Side-chain changes in a minibinder against a bacterial PIN domain protein

The binder covers a mostly helical surface of a bacterial PIN domain-containing protein, where leucines, phenylalanines and alanines lie among acidic side chains. The binder itself is a helical miniprotein of 77 residues.

Target sequence: MANDAARGTLVDSNVLIDLFTEDPTWCAWSFDRLAAAADRGPLLINHVIYAEVSVRFTRYEDLEEALGRDAFLRAELPWTAAFLAGKCFLGYRSRGGTKTSPLPDFFIGAHAAVMKLPLLTRDTARYRTYFPTVELITPES

Starting binder sequence: SEERRIAREAVRIVRETDDPKERRRKIGLLAFRAMVIGPSRIFAINLLRENGMPELADKIEEKLRKTKKGRKILEEA

This is the structural model for those sequences.
């Protein structure tokens, strides 16, 4: 087990999007779960998560304001996680997947797997399939 | 302090943001930041309540009451 006092949590884009858009169903859930995760350690995002969230913002400055200066630690995607994402994509294709390039969630799941980080997300199906060792924090957990 | 800085920003948002929907969005994000970076969860709940978002504050408080740690946080306020 990683050090519980400093254990970071990787935050999937859907959780942030629900918070930033004030989703009527999920905003309070995201708020609560993000706060609980912050009590345990840093909240982490990576460039892939940033890119997915950015779709909801017109200006770079608006996204930067929403994220704030201090709320999230911007973690680098390890090269080993990028390699694992490619391998998981091969598994996806072998199961009949139709996308021609690795999906964002393969990079996100691989980051969590390699760094042994819990992953906070609403969408579990692909992560359970390709990253079964990753601890998921979900509405059902 | 971080609380003073956040409280000043809340005053600025309310003064400078005319659209009620945008004002609510900005206050909600400020409360989230307060909860994460330093001030207590109680400070963030009160920020929401005092700045026009009592329904979200109530939902967050309700979720806190469902856990042992959350109930302790509320009792210490």
């Amino acid at each position: 087990m990683a050090n519980d006092a400093a254990r970071g949590t990787l935050v999937d884009s859907n959780v942030l999007i629900d918070l930033f858009t004030e989703d009527p169903t999920w905003c309070a859930w995201s708020f609560d779960r993000l706060a609980a995760a912050a009590d345990r350690g840093p909240l982490l995002i990576n460039h892939v998560i940033y890119a997915e969230v950015s779709v909801r913002f017109t200006r770079y400055e608006d996204l930067e304001e929403a994220l704030g200066r201090d709320a999230f630690l911007r973690a680098e995607l390890p090269w080993t996680a990028a390699f694992l994402a490619g391998k998981c994509f091969l598994g996806y294709r072998s199961r009949g997947g139709t996308k021609t390039s690795p999906l964002p969630d393969f990079f996100i799941g691989a980051h969590a797997a390699v760094m042994k980080l819990p992953l906070l997300t609403r969408d579990t199906a692909r992560y359970r399939t390709y990253f079964p060792t990753v601890e998921l924090i979900t509405p059902e957990s | 302090s971080e609380e003073r800085r956040i409280a000043r920003e809340a005053v600025r948002i309310v003064r400078e943001t005319d659209d009620p929907k945008e004002r609510r969005r900005k206050i909600g994000l400020l409360a989230f930041r307060a909860m994460v970076i330093g001030p207590s969860r109680i400070f963030a709940i009160n920020l929401l309540r005092e700045n026009g978002m009592p329904e979200l504050a109530d939902k967050i408080e309700e979720k806190l009451r469902k856990t042992k740690k959350g109930r302790k946080i509320l009792e210490e306020a």

All structures and effects described here come from computational prediction, and real binding may differ.

At the start, the binder's second helix lays Leu29, Phe32 and Met35 across a nonpolar patch that includes target Leu19, Phe20, Phe31, Leu34 and Phe72. Its fourth helix rests against target Ala28, while binder Arg41 and Lys69 form salt bridges with target Asp39. Each variant is built on the best design so far, the incumbent, and compared with it.

With p.Arg24Glu and p.Lys69Ser, predicted binding comes out weaker than for the starting design. Binder Arg24, in the second helix, only grazes target Glu22, but a glutamate there could repel it. Serine at 69, in the fifth helix, cannot keep the salt bridge to target Asp39. Either loss of positive charge may matter, and the variant has no reliable modelled position on the target. The starting design remains the incumbent.

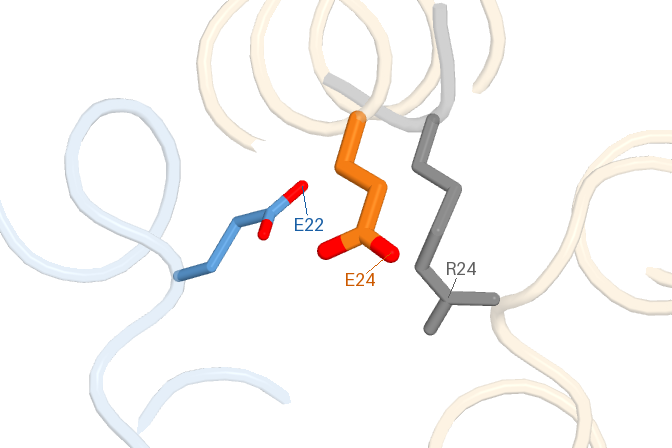
Close-up of p.Arg24Glu with target Glu22, showing the old side chain in gray, the new one in orange and target residues in blue. Only one of the repeated predictions is pictured each time, with dashes for its possible hydrogen bonds; the text follows the consensus of the predictions, so the two can differ.

The mutation p.Gly28Ile appears beneficial to predicted binding. Binder Gly28, in the second helix, has no side chain and only brushes target Phe31. Isoleucine reaches target Leu19, Glu22 and Phe31, probably filling a gap with nonpolar surface. Replacing glycine also tends to steady a helix. This variant becomes the incumbent.

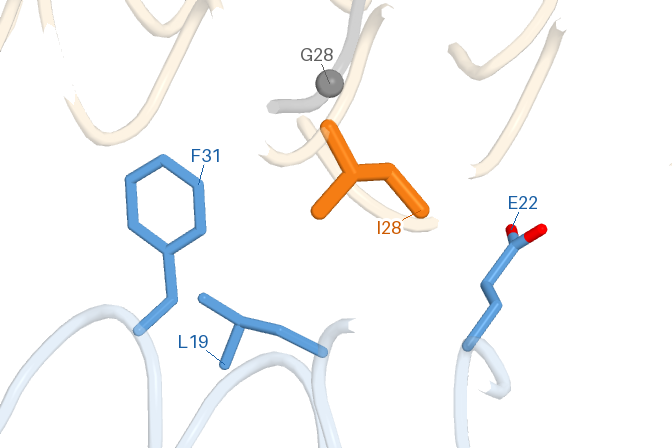
Close-up of p.Gly28Ile with target Leu19, Glu22 and Phe31.

For the variant carrying p.Ile37Leu and p.Met53Leu, computed affinity for the target increases. At the end of the binder's second helix, Ile37 touches target Asp70 and Ala71, whereas leucine keeps only Asp70. In a binder loop, Met53 lies against target Glu22, which leucine scarcely reaches. These sparser contacts do not explain the gain, and neither mutation can be credited alone. Both are carried forward.

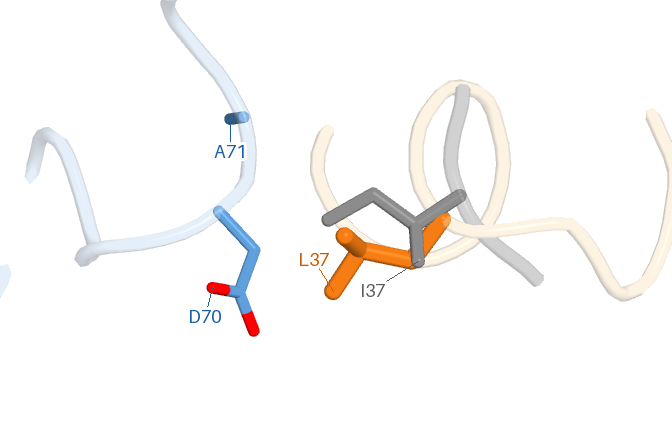
Close-up of p.Ile37Leu with target Asp70 and Ala71.

Benchmarked against the incumbent, the variant with p.Lys59Glu and p.Lys63Pro ranks far lower for predicted binding. Both sites are in the binder's fourth helix. Glu59 keeps the contact with target Ala28, but Pro63 loses those that lysine makes with target Ala28, Trp29 and Asp32. Proline lacks a backbone amide hydrogen and may distort the helix, while the pair also makes the binder more negative beside an acidic surface. Neither is kept.

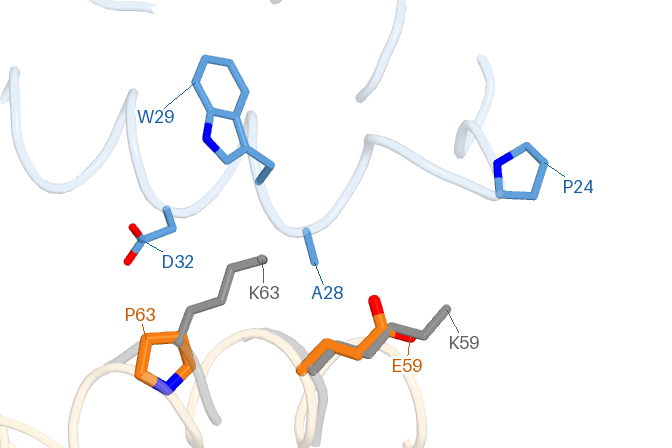
Close-up of p.Lys63Pro and p.Lys59Glu with target Pro24, Ala28, Trp29 and Asp32.

In terms of modelled binding, p.Arg23Ile with p.Ile28Arg is a step backward from the incumbent. Binder position 23 has no lasting target contact with either residue. Arg28 trades isoleucine's packing against target Leu19 for hydrogen bonds to the backbone of Leu19 and Phe20 and a salt bridge with Glu22. Other contacts shift too, with binder Arg25 leaving target Phe57 and binder Phe32 leaving target Leu43. The new polar bonds may not repay the cost of drawing a charge out of water, though position 23 could also contribute. The pair is discarded.

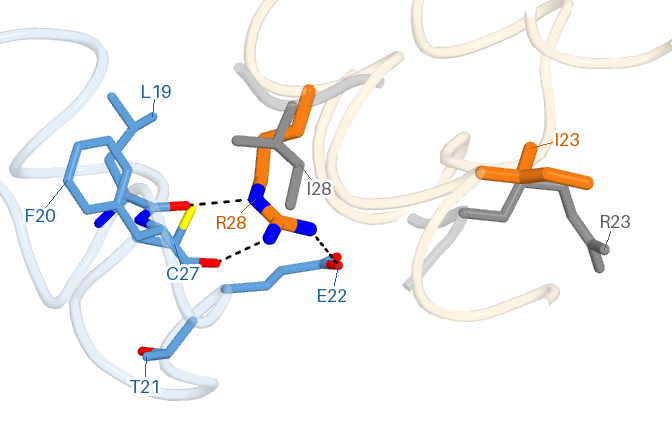
Close-up of p.Ile28Arg and p.Arg23Ile with target Leu19, Phe20, Thr21, Glu22 and Cys27.

Following p.Arg25Glu and p.Ala44Arg, the target is expected to be bound far worse than by the incumbent. Binder Arg25 lies against target Phe20 and Phe57, and aromatic faces generally suit a positive group better than a carboxylate. Binder Ala44, in the third helix, sits just at the edge of target Phe31, where arginine may not fit. No dependable complex emerges to separate these explanations, and the incumbent stands.

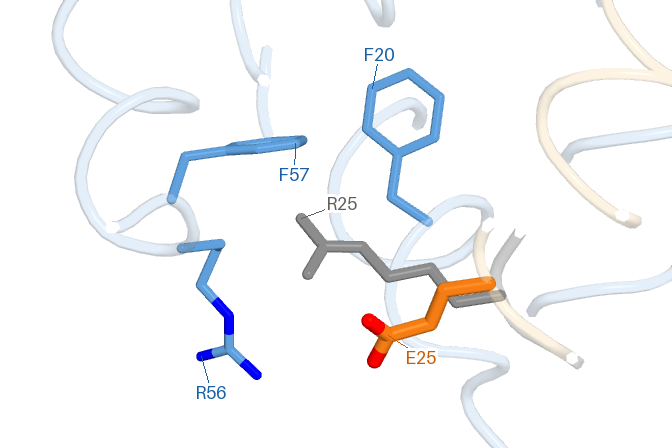
Close-up of p.Arg25Glu with target Phe20, Arg56 and Phe57.

With p.Val36His, predicted binding comes out weaker than for the incumbent. Binder Val36, late in the second helix, rests against target Ala71, while histidine finds no stable partner. A compact nonpolar side chain seems to suit this spot better than a polar ring. Valine stays.

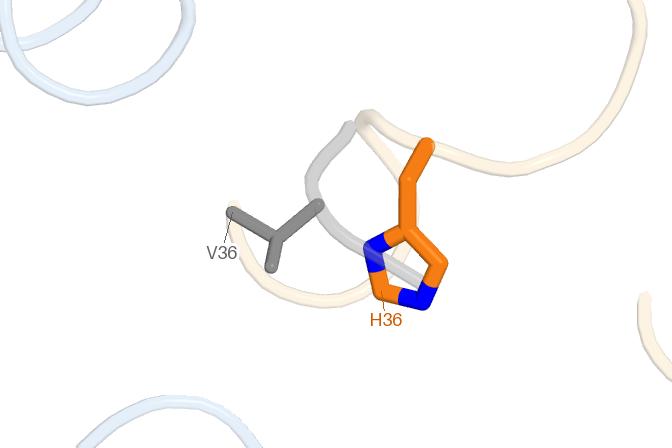
Close-up of p.Val36His, with the old binder laid onto the new pose and no target residue near enough to draw.

The mutation p.Lys69Arg appears inconsequential for predicted binding. In the incumbent, binder Lys69 no longer holds a steady contact with the target. Arginine restores the salt bridge to target Asp39, while binder Arg25 loses touch with target Phe57. The changes may offset each other, or the bridge may be worth little when competing with water. The incumbent keeps its lysine.

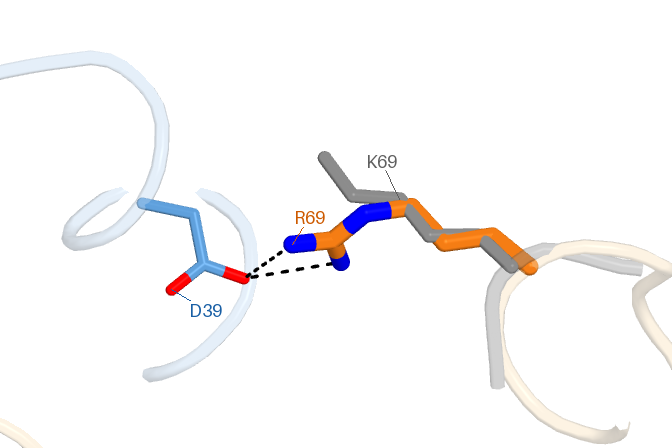
Close-up of p.Lys69Arg with target Asp39.

For the variant combining p.Ile28Phe and p.Leu56Ile, computed affinity falls sharply. In the incumbent, binder Ile28 fits against target Leu19 and Glu22, and binder Leu56, in the fourth helix, against target Cys27 and Ala28. Both replacements are hydrophobic, but a rigid ring may be too large at 28, and branching next to the backbone changes the shape at 56. The variant cannot be placed with confidence and is dropped.

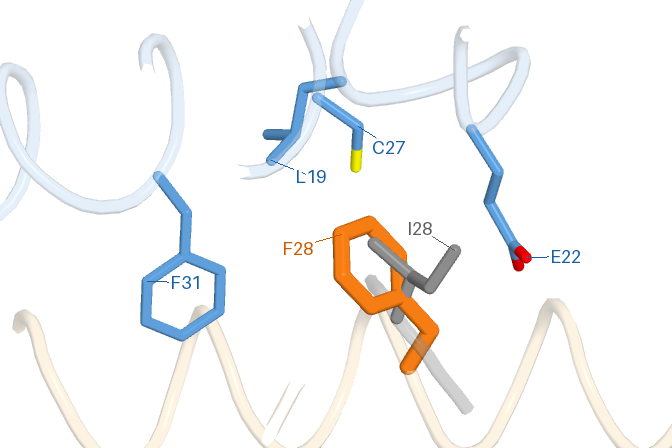
Close-up of p.Ile28Phe with target Leu19, Glu22, Cys27 and Phe31.

Benchmarked against the incumbent, the p.Pro54Glu variant ranks about equally for predicted binding. Binder position 54 begins the fourth helix, and neither residue there engages the target, which probably explains the tolerance. Elsewhere, binder Leu29 gains target Leu19 and binder Arg25 loses target Phe57. Proline is retained.

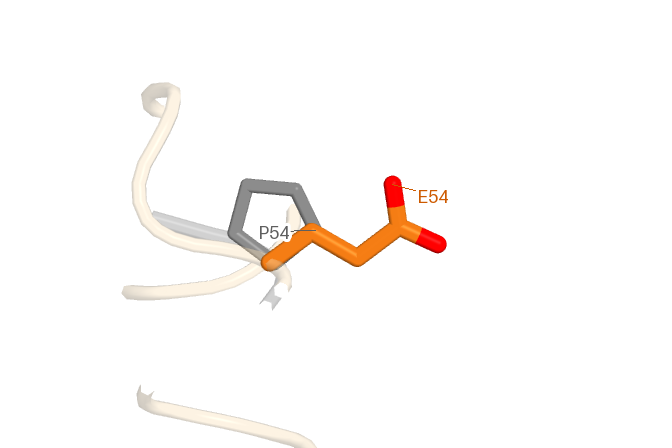
Close-up of p.Pro54Glu, with no target residue close enough to draw.

In terms of modelled binding, p.Phe32Gln with p.Leu48Thr is a large step backward. Binder Phe32 sits amid target Leu19, Phe31, Leu34, Leu43 and Phe72, and glutamine keeps only Leu19 and Leu34. In the third helix, shortening binder Leu48 to threonine removes another contact with target Phe31. Both mutations put polar groups where hydrocarbon meets the nonpolar patch, so both may contribute. Neither is carried forward.

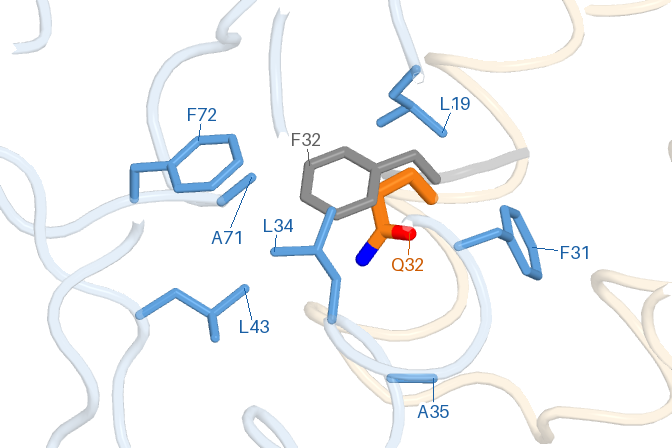
Close-up of p.Phe32Gln with target Leu19, Phe31, Leu34, Leu43 and Phe72 among the residues drawn.

Following p.Ile60Met, the target is expected to be bound worse than by the incumbent. Binder Ile60, in the fourth helix, spans target Ala28 and Phe31. Methionine keeps Phe31 but exchanges Ala28 for Asp32. Binder Ile28 gains target Phe31, while binder Lys63 loses target Trp29 and binder Arg25 loses target Phe57. The longer, more flexible chain may seat this helix less snugly, and isoleucine stays.

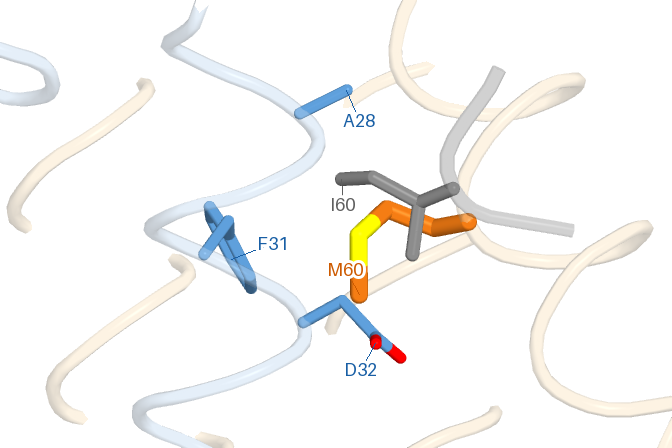
Close-up of p.Ile60Met with target Ala28, Phe31 and Asp32.

With p.Phe32Lys and p.Lys59Arg, predicted binding comes out far weaker than for the incumbent. Arginine preserves the charge at binder position 59, beside target Ala28. Lysine at 32, however, brings a charge to the site ringed by target leucines and phenylalanines. That is the likelier cause, in line with the glutamine variant, although no trustworthy binding mode is found to support it. Both mutations are set aside.

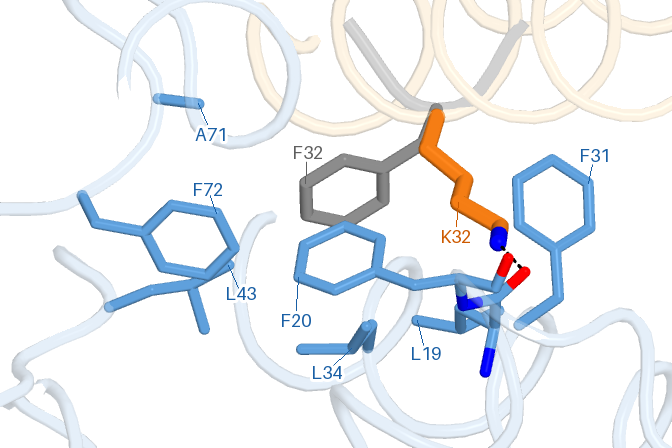
Close-up of p.Phe32Lys with target Leu19, Phe31, Leu34, Leu43 and Phe72 among the residues drawn.

The pair p.Leu53Tyr and p.Leu56Trp appears strongly detrimental to predicted binding. Binder Leu53 only skims target Glu22, whereas binder Leu56 sits directly against target Cys27 and Ala28. Large aromatic rings at these neighbouring sites may crowd the interface, but the variant's placement is too uncertain to tell. Both leucines remain.

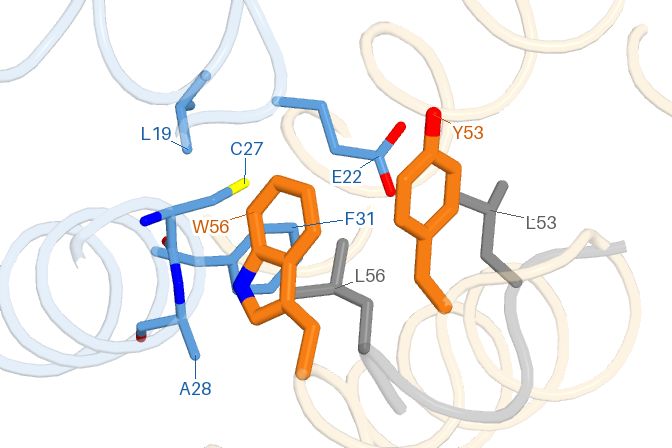
Close-up of p.Leu56Trp and p.Leu53Tyr, laid onto the earlier design's pose, with target Leu19, Glu22, Cys27, Ala28 and Phe31.

For the variant with p.Arg25Ala and p.Ala44Lys, computed affinity decreases steeply. Alanine is too short to replace binder Arg25 against target Phe20 and Phe57, and lysine at binder position 44 puts a long, charged chain near target Phe31. Again no convincing complex forms in the model. Since these positions change together, as they did before, their effects remain entangled. The incumbent is unchanged.

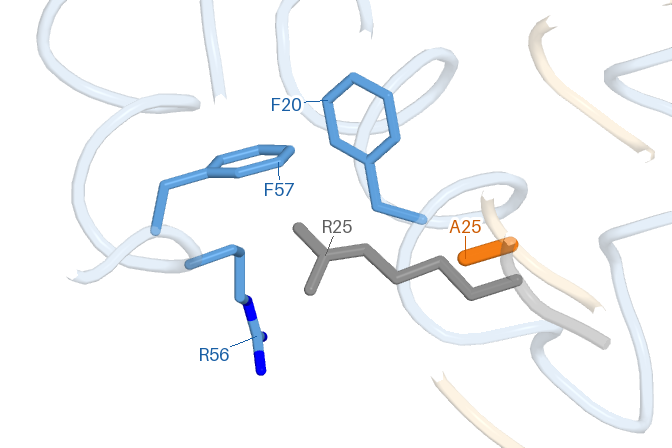
Close-up of p.Arg25Ala with target Phe20, Arg56 and Phe57.

Benchmarked against the incumbent, the variant with p.Arg41Ile and p.Lys69Arg ranks higher for predicted binding. Binder Arg41, in the third helix, hydrogen-bonds to the backbone of target Ala35 and pairs with Asp39. Isoleucine gives up both and settles against target Phe31. Binder Arg69 now bridges to Asp39 and touches target Ala36, despite approaching the like charge of target Arg33, while binder Lys59 leaves target Ala28. Because p.Lys69Arg alone makes little difference, the gain probably needs Ile41, perhaps with Arg69 taking over the salt bridge. Both mutations enter the incumbent.

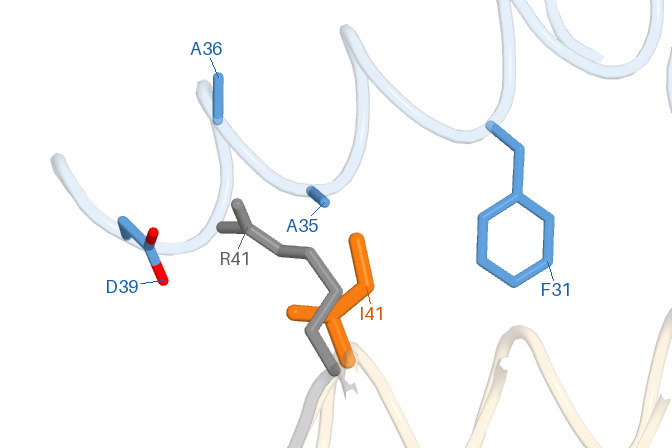
Close-up of p.Arg41Ile with target Phe31, Ala35, Ala36 and Asp39.

In terms of modelled binding, p.Met35Ile with p.Ala44Leu is a major step backward. Binder Met35 stretches across target Phe31, Leu34 and Ala35, a fit that the shorter, branched isoleucine may not reproduce. Binder Ala44 now lies against target Phe31, perhaps leaving no room for leucine. The variant yields no credible pose and is rejected. Every larger residue tried at 44 accompanies a large loss, though always alongside another mutation.

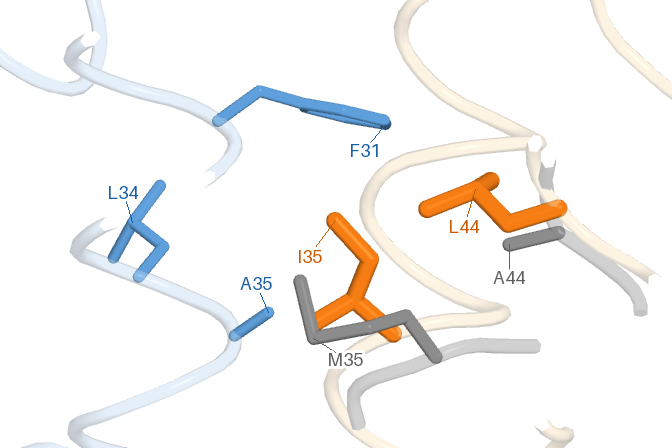
Close-up of p.Met35Ile and p.Ala44Leu with target Phe31, Leu34 and Ala35.

Following p.Leu56Val and p.Leu64Ile, the target is expected to be bound far worse than by the incumbent. Valine may fall short of target Cys27 and Ala28, which binder Leu56 reaches, while binder Leu64 has only a glancing contact with target Asp32. Both new residues branch next to the backbone and favor helices less than leucine does, so the fourth helix itself may suffer. The modelled complex is too uncertain to say, and neither mutation is kept.

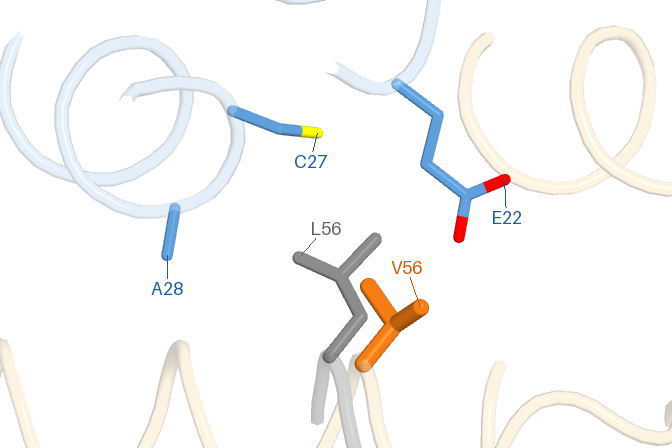
Close-up of p.Leu56Val with target Glu22, Cys27 and Ala28.

The best design overall carries p.Gly28Ile, p.Ile37Leu, p.Arg41Ile, p.Met53Leu and p.Lys69Arg. It is predicted to bind far better than the starting design, and its interface is modelled with confidence.

Final binder sequence: SEERRIAREAVRIVRETDDPKERRRKIILLAFRAMVLGPSIIFAINLLRENGLPELADKIEEKLRKTKRGRKILEEA

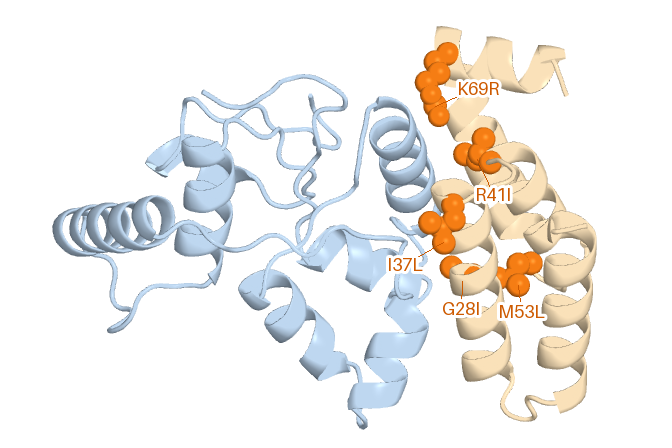
The whole final complex, with the target in pale blue, the binder in pale orange and side chains that differ from the start as orange spheres.

For this target, the predictions favor a closely fitted hydrophobic centre. On the binder, that means an aromatic ring at 32 among target Leu19, Leu34, Leu43 and Phe72, a medium-sized aliphatic side chain at 28 against target Leu19, and a compact valine at 36 against target Ala71. Binder Met35, Ile41, Ala44 and Ile60 surround target Phe31, while binder Leu56 covers target Cys27 and Ala28.

Around that centre, the favored design keeps long, positive side chains: binder Arg24 by target Glu22, Arg25 over target Phe20 and Phe57, Lys63 by target Trp29 and Asp32, and Arg69 by target Asp39. An added salt bridge does not by itself ensure a predicted gain. The predictions disfavor polar or charged residues at binder positions 28, 32 and 36, extra bulk at 44, reshaping of 56 or 60, proline at 63, and acidic replacements for the positive rim. Much of this rests on paired mutations, and the clearest single-site evidence is for isoleucine at 28 and 60 and valine at 36.